The target is BamE, an outer membrane protein assembly factor from Alteromonadales, and the binder is a nanobody. Plausible as they may look, all structures and binding effects here are computed, not measured.

Target: MKSLILFFPILLAGCDKQVLPSGSYELNFVSSVWKKSESAKWREGEDSVRQQMLGSLINENLAGKSREQIINLLGSPSTKMDPDGEGPSLSYPTGPQRESYFAVDYEWLIIQFDSKNNYKSYYLASD

Starting nanobody: DVQLVESGGGLVQPGGSLRLSCAASESIASIRMIAWYRQGPGEQRELVAVIILNGLPFYADSVKGRFTISRDNAKNMVYLLMSNLRPEDTAVYYCNRGNDDPWGQGTQVTVSS

Co-folded model of the target and the binder:
Amino acid sequence: MKSLILFFPILLAGCDKQVLPSGSYELNFVSSVWKKSESAKWREGEDSVRQQMLGSLINENLAGKSREQIINLLGSPSTKMDPDGEGPSLSYPTGPQRESYFAVDYEWLIIQFDSKNNYKSYYLASD
Amino acid sequence: DVQLVESGGGLVQPGGSLRLSCAASESIASIRMIAWYRQGPGEQRELVAVIILNGLPFYADSVKGRFTISRDNAKNMVYLLMSNLRPEDTAVYYCNRGNDDPWGQGTQVTVSS
């Protein structure tokens, strides 16, 4: 019983870990903290609370969850990053764009789902 | 390998106050998140309060305004000051970093007339 494992953990390779900005691994994810409005707010000298939780959230808290479970975990998604209406993906503001000098742009977590409405992948976007 | 040990629980009257302590085996200066959880009889464990970064607190709605979380880096302690206690605050209280660390023994708080 061997090798054909080759197909499997590997297929899980479809759930790629993107390289997140270096400040994304500073806090363990805590759902109730994530849900507080101040968690996405600008902070002098460091990333927002949501931005600091991203590594823990993405690496340890999304796999195997349905769209509804993720909404329960992260709260109501924003509609600002879905101008054409509700798609299958979810959008959450995480904080000011990390390389923006005046923070006029915002960073967003976009979560994508497979055809069965289970977590598939994520990416970060700016507005 | 930081271990967190809870203490300070006890029996208290409704409306009373109690301070729980979370003692760390190592310096907490580098620990960016410590949380208090509680588990009542027959209930699931629930988050009560979190202190993150240099002292930014977060509270569950059920305890906001009554409980205060704080940290003292010099003593390697995190505290939960509980005021205006109610019977529904009766639970075993645990402190944890909000990760996969094993839970400690906890400290029992009983609010009863």

Numbering is sequential along each chain, not an antibody scheme, and mutations are always in the binder.

At the start, the binder's CDR1 uses R32 to form salt bridges with target E26 and E46 and a hydrogen bond to Q52, while its M33 rests on target L27, N28 and V30. In CDR2, V50, I52 and L53 cover target V33, V49 and L27 respectively, and F58 lies against target V33, K36 and E38. Framework D61 pairs with target K36, and CDR3's R97 makes a backbone hydrogen bond to target N28.

What does N99E in CDR3 do as a first step?

Result: By the model, the nanobody is less likely to bind, so the start remains the running best. Binder N99 only grazes target N28, and with glutamate there is no reliable pose. So faint a contact does not explain the loss.

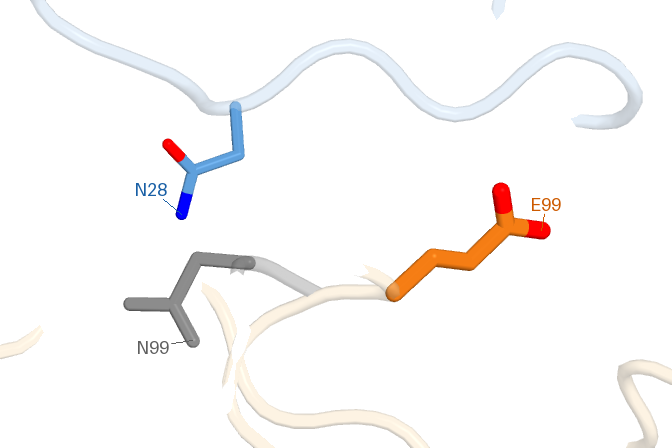
N99E overlaid on the earlier pose near target N28, with the old side chain gray, the new one orange and the target blue. Here and below, any dashes link polar atoms that lie close in one sampled model; some don't hold up in repeat predictions, and the text doesn't count them.

What about V50P and Y59R in CDR2, with G98D in CDR3?

Result: Predicted binding becomes far less likely. Binder V50 had covered target V33, while Y59 and G98 only skimmed the target; now no pose is convincing. Proline may distort the strand, though any of the three could be responsible.

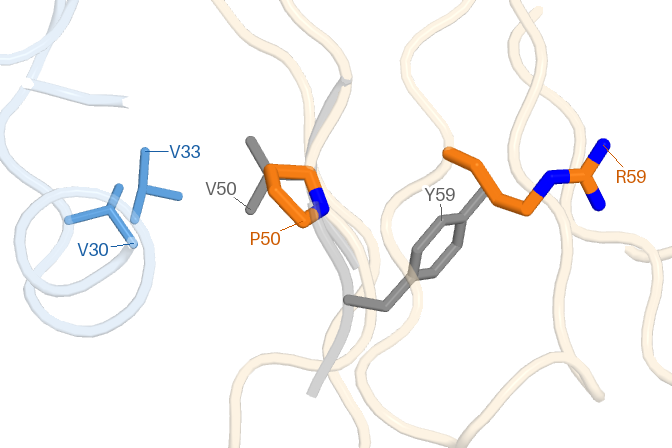
Y59R and V50P overlaid on the earlier pose, with target V30 and V33.

Suppose N99E comes with R32N in CDR1 and F58I in CDR2?

Result: This design is more likely to bind, by the model, and becomes the running best. The pose shifts. Binder N32 trades arginine's salt bridges for a hydrogen bond to the backbone of target E26, and I58 keeps target K36 and E38 while exchanging V33 for V49. Binder E99 now lies against target V30 and S32, hydrogen bonding to the S32 side chain and the backbone of S31 and S32.

Elsewhere, binder M33 leaves target L27 for V33 and M53, and binder Y37 bonds to target S32. A carboxylate suits these hydrogen-bond donors, but since N99E alone hurt, its value seems to depend on its companions.

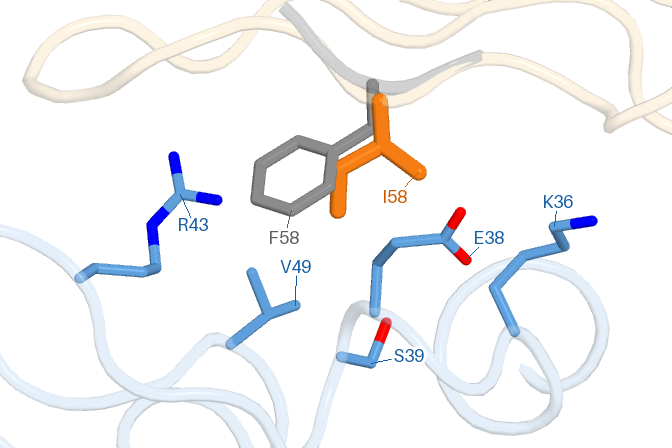
F58I, with the old binder overlaid on the new pose, beside target K36, E38, S39, R43 and V49.

How does CDR2 take I52T, L56T and I58L?

Result: The model finds it much less likely to bind. Binder T52 still meets target L27, T56 swaps a backbone bond to target R43 for packing and a bond to E46, and L58 moves from target K36 to S39. Binder N32 switches its bond from target E26 to N28, and framework L47 loses target S32. The new polar contacts may not repay these rearrangements and the reduced hydrophobic surface.

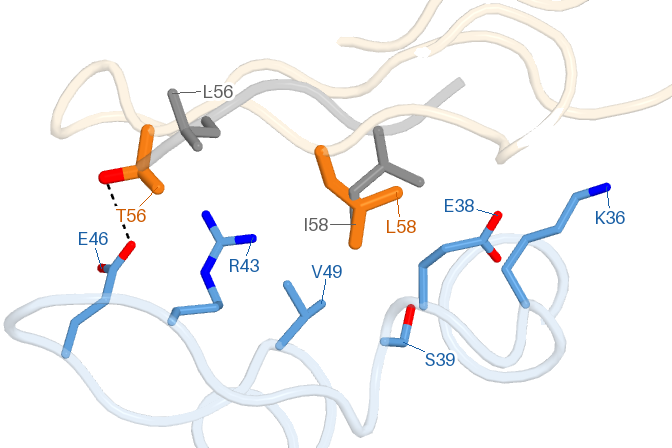
I58L and L56T with target K36, E38, S39, R43, E46 and V49.

What happens with M33I, V50F and I58S?

Result: Binding is far less likely in the model, with no dependable pose. Binder M33 and V50 both covered target V33, and I58 reached target K36, E38 and V49. Branching, added bulk and lost hydrophobic surface could each spoil that fit.

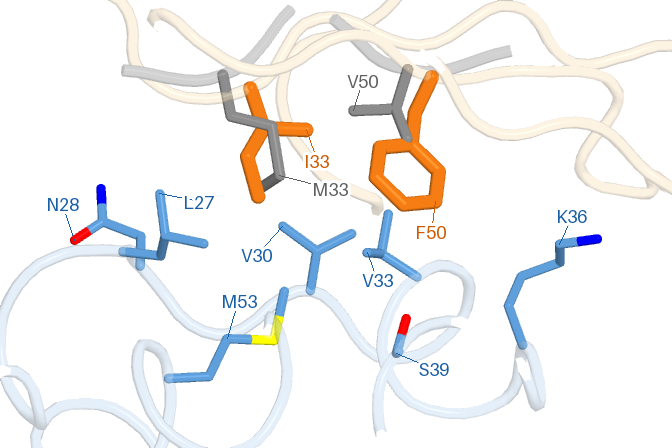
M33I and V50F amid target L27, N28, V30, V33, K36, S39 and M53.

And M33F with G55Q and L56D?

Result: The predicted chance of binding drops sharply, and the model cannot place the binder with confidence. A rigid ring may fit target V30, V33 and M53 less well than flexible methionine. Binder G55 and L56 sat by target R43, with E46 nearby, so crowding or charge repulsion there is also possible.

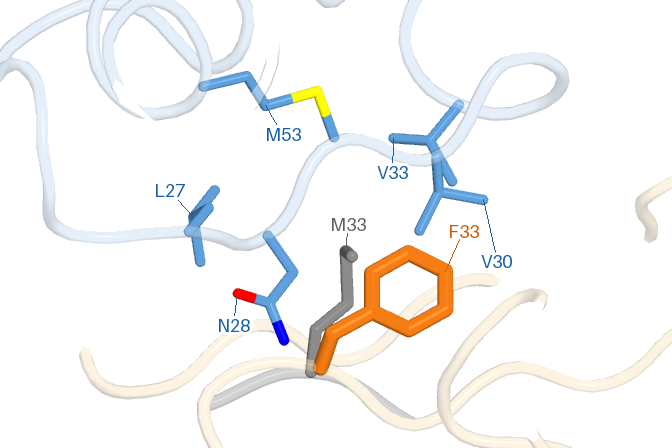
M33F overlaid on the earlier pose, with target L27, N28, V30, V33 and M53.

What does L56F do alone?

Result: The design is about as likely to bind, by the model, and the running best stays. The ring lies against target R43 in place of a backbone hydrogen bond, and binder N32 gains contact with target L27. Aromatic rings pair well with arginine, but the trade appears even.

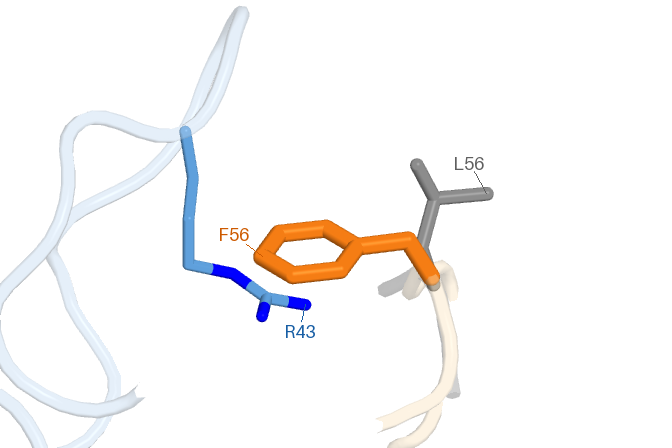
L56F beside target R43.

Does exchanging isomers, I52L, matter?

Result: The model rates this variant far less likely to bind. Binder I52 rested on target L27, whereas leucine yields no trustworthy pose. Hydrophobicity hardly changes, so side-chain shape probably matters in this setting.

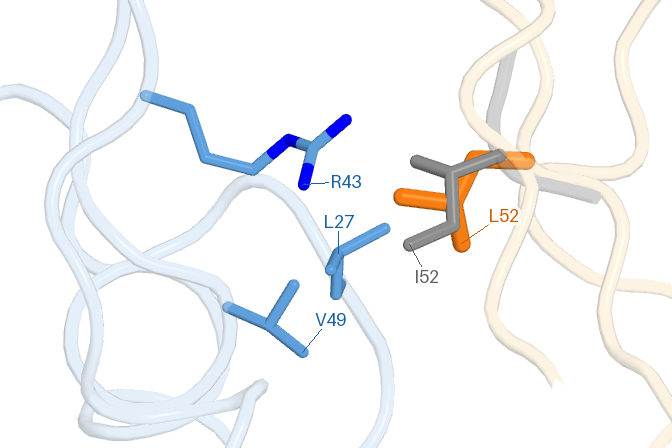
I52L with target L27, R43 and V49.

What follows from N32H, I58K and Y59Q?

Result: Predicted binding is much less likely, and no pose is secure. Histidine may not reproduce binder N32's bond to target E26, and lysine at 58 puts a positive charge where isoleucine met target K36 and V49. Binder Y59 had only brushed the target. The effects cannot be separated.

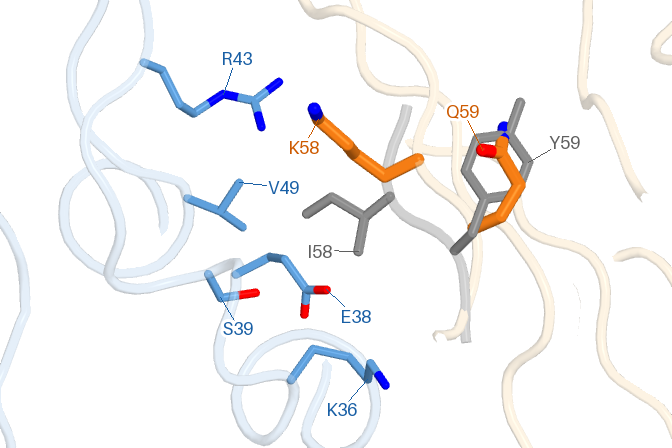
I58K and Y59Q overlaid on the earlier pose, with target K36, E38, S39, R43 and V49.

What if L56F is joined by S30G in CDR1 and P57T in CDR2?

Result: Together they make the nanobody more likely to bind, by the model, and all three enter the running best. Binder F56 covers target V49 as well as R43, and binder N54 gains a hydrogen bond to target E46. Positions 30 and 57 have no lasting target contact before or after. Since L56F alone was neutral, they may help by letting the loops settle differently.

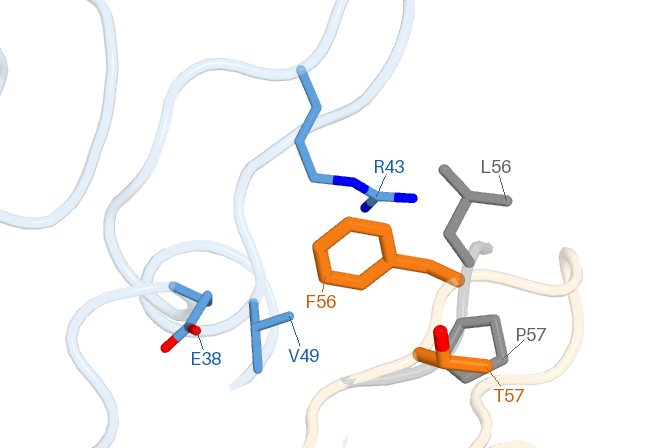
L56F and P57T with target E38, R43 and V49.

How do I31V, I52L and N54T fare on this background?

Result: The modelled likelihood of binding hardly changes, and none is kept. Binder position 31 stays off the interface, L52 only grazes target L27 and V49 where isoleucine packed, and T54 bonds to target R43 while resting on E46. Leucine's earlier cost evidently depends on its surroundings.

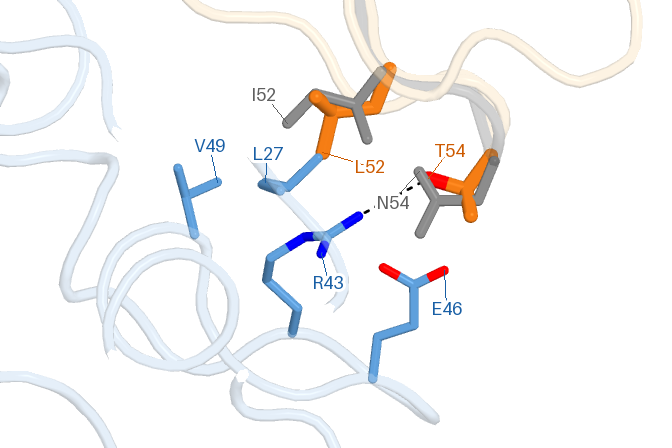
N54T and I52L with target L27, R43, E46 and V49.

What about I52S, F56E and E99Y?

Result: By the model, binding is far less likely, with no reliable pose. These mutations remove the binder's hydrophobic cover from target L27 and V49, its ring from target R43, and its carboxylate from target S32. Any of those losses could matter.

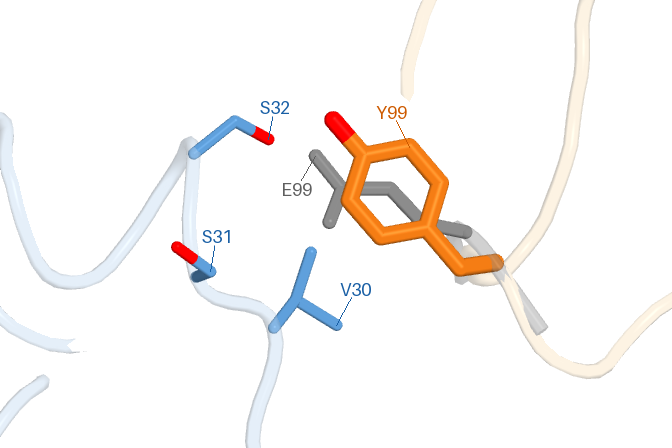
E99Y overlaid on the earlier pose, with target V30, S31 and S32.

Does D101E in CDR3 make a difference?

Result: It leaves the design more likely to bind, by the model, and joins the running best. Neither acid holds a steady target contact, and the only contact change is that binder M33 loses target M53. The contacts do not explain the gain.

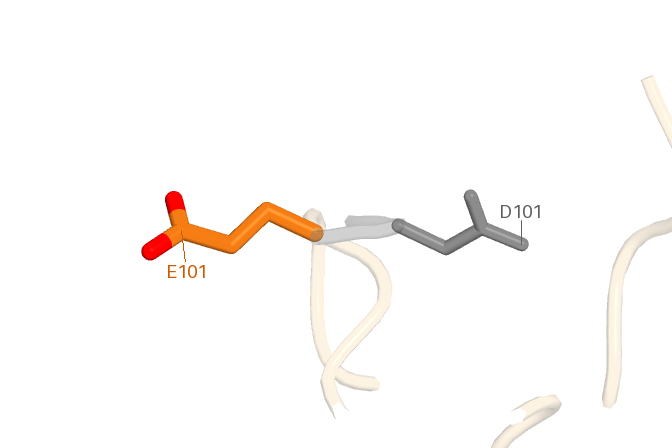
D101E, with no target residue near enough to draw.

What comes of I34L, N54S and F56N?

Result: This variant is less likely to bind in the model. Binder position 34 stays out of contact, while S54 and N56 both bond to target E46. Position 56 keeps target R43 but loses V49, although binder I58 picks up V49 and M33 regains target M53. Binder N32 also loses target L27, and I58 loses target E38. Hydrogen bonds may be a poor exchange for the ring's packing.

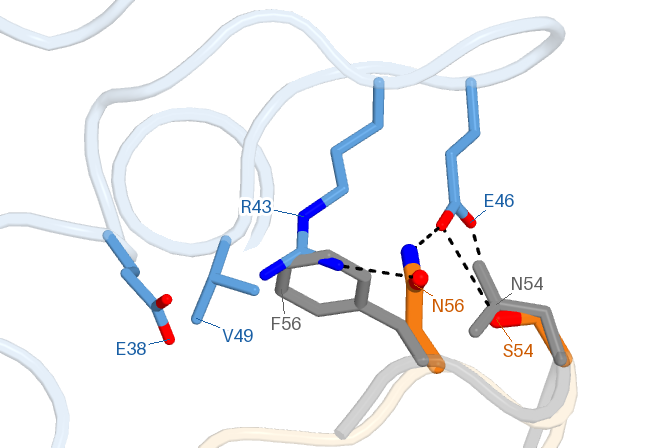
F56N and N54S with target E38, R43, E46 and V49.

And N54T by itself?

Result: The model finds it neither more nor less likely to bind, so the running best stands. In that design binder N54 only skims target R43 and E46, while threonine bonds to both. Such bonds may merely replace bonds to water.

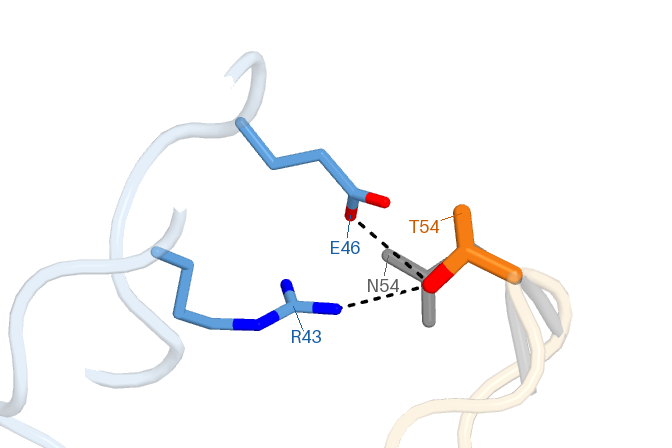
N54T with target R43 and E46.

How do N32D, F56S and G98V turn out?

Result: The design becomes much less likely to bind, by the model, and has no convincing pose. Binder D32 brings a negative charge toward target E26, S56 lacks the ring that covered target R43 and V49, and V98 adds bulk near target V30. No single cause is isolated.

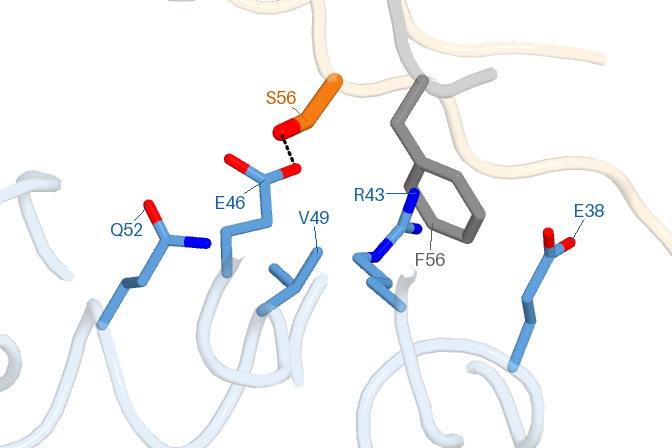
F56S with target E38, R43, E46, V49 and Q52.

The best design overall carries S30G, R32N, L56F, P57T, F58I, N99E and D101E. By the model it is far more likely to bind than the start, and its interface is confidently predicted.

Final nanobody: DVQLVESGGGLVQPGGSLRLSCAASESIAGINMIAWYRQGPGEQRELVAVIILNGFTIYADSVKGRFTISRDNAKNMVYLLMSNLRPEDTAVYYCNRGEDEPWGQGTQVTVSS

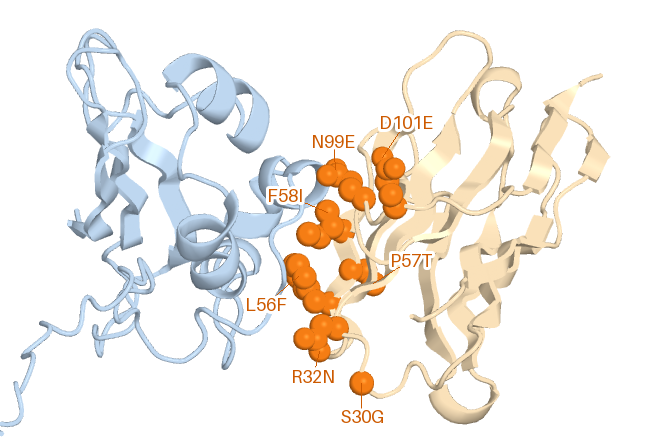
The final complex, with the target pale blue, the binder pale orange and the side chains that differ from the start as orange spheres.

For this target, the predictions favor hydrophobic side chains of fitting shape: binder M33 on target V30 and V33, V50 and framework L47 on target V33, I52 on target L27, F56 across target R43 and V49, and I58 against target K36 and E38. They favor polar partners at specific points: neutral binder N32 at the backbone of target E26, and binder E99 and Y37 at target S32. Framework K64 forms a salt bridge with target E38, though binder D61 leaves a like charge nearby.

The predictions disfavor designs that replace this hydrophobic cover with small polar or charged residues, or that reshape binder positions 33 and 50, though most of that evidence comes from combined mutations. Extra hydrogen bonds to target E46 are no dependable gain. Each mutation is best judged in context, since N99E, I52L and L56F all fare differently with different companions.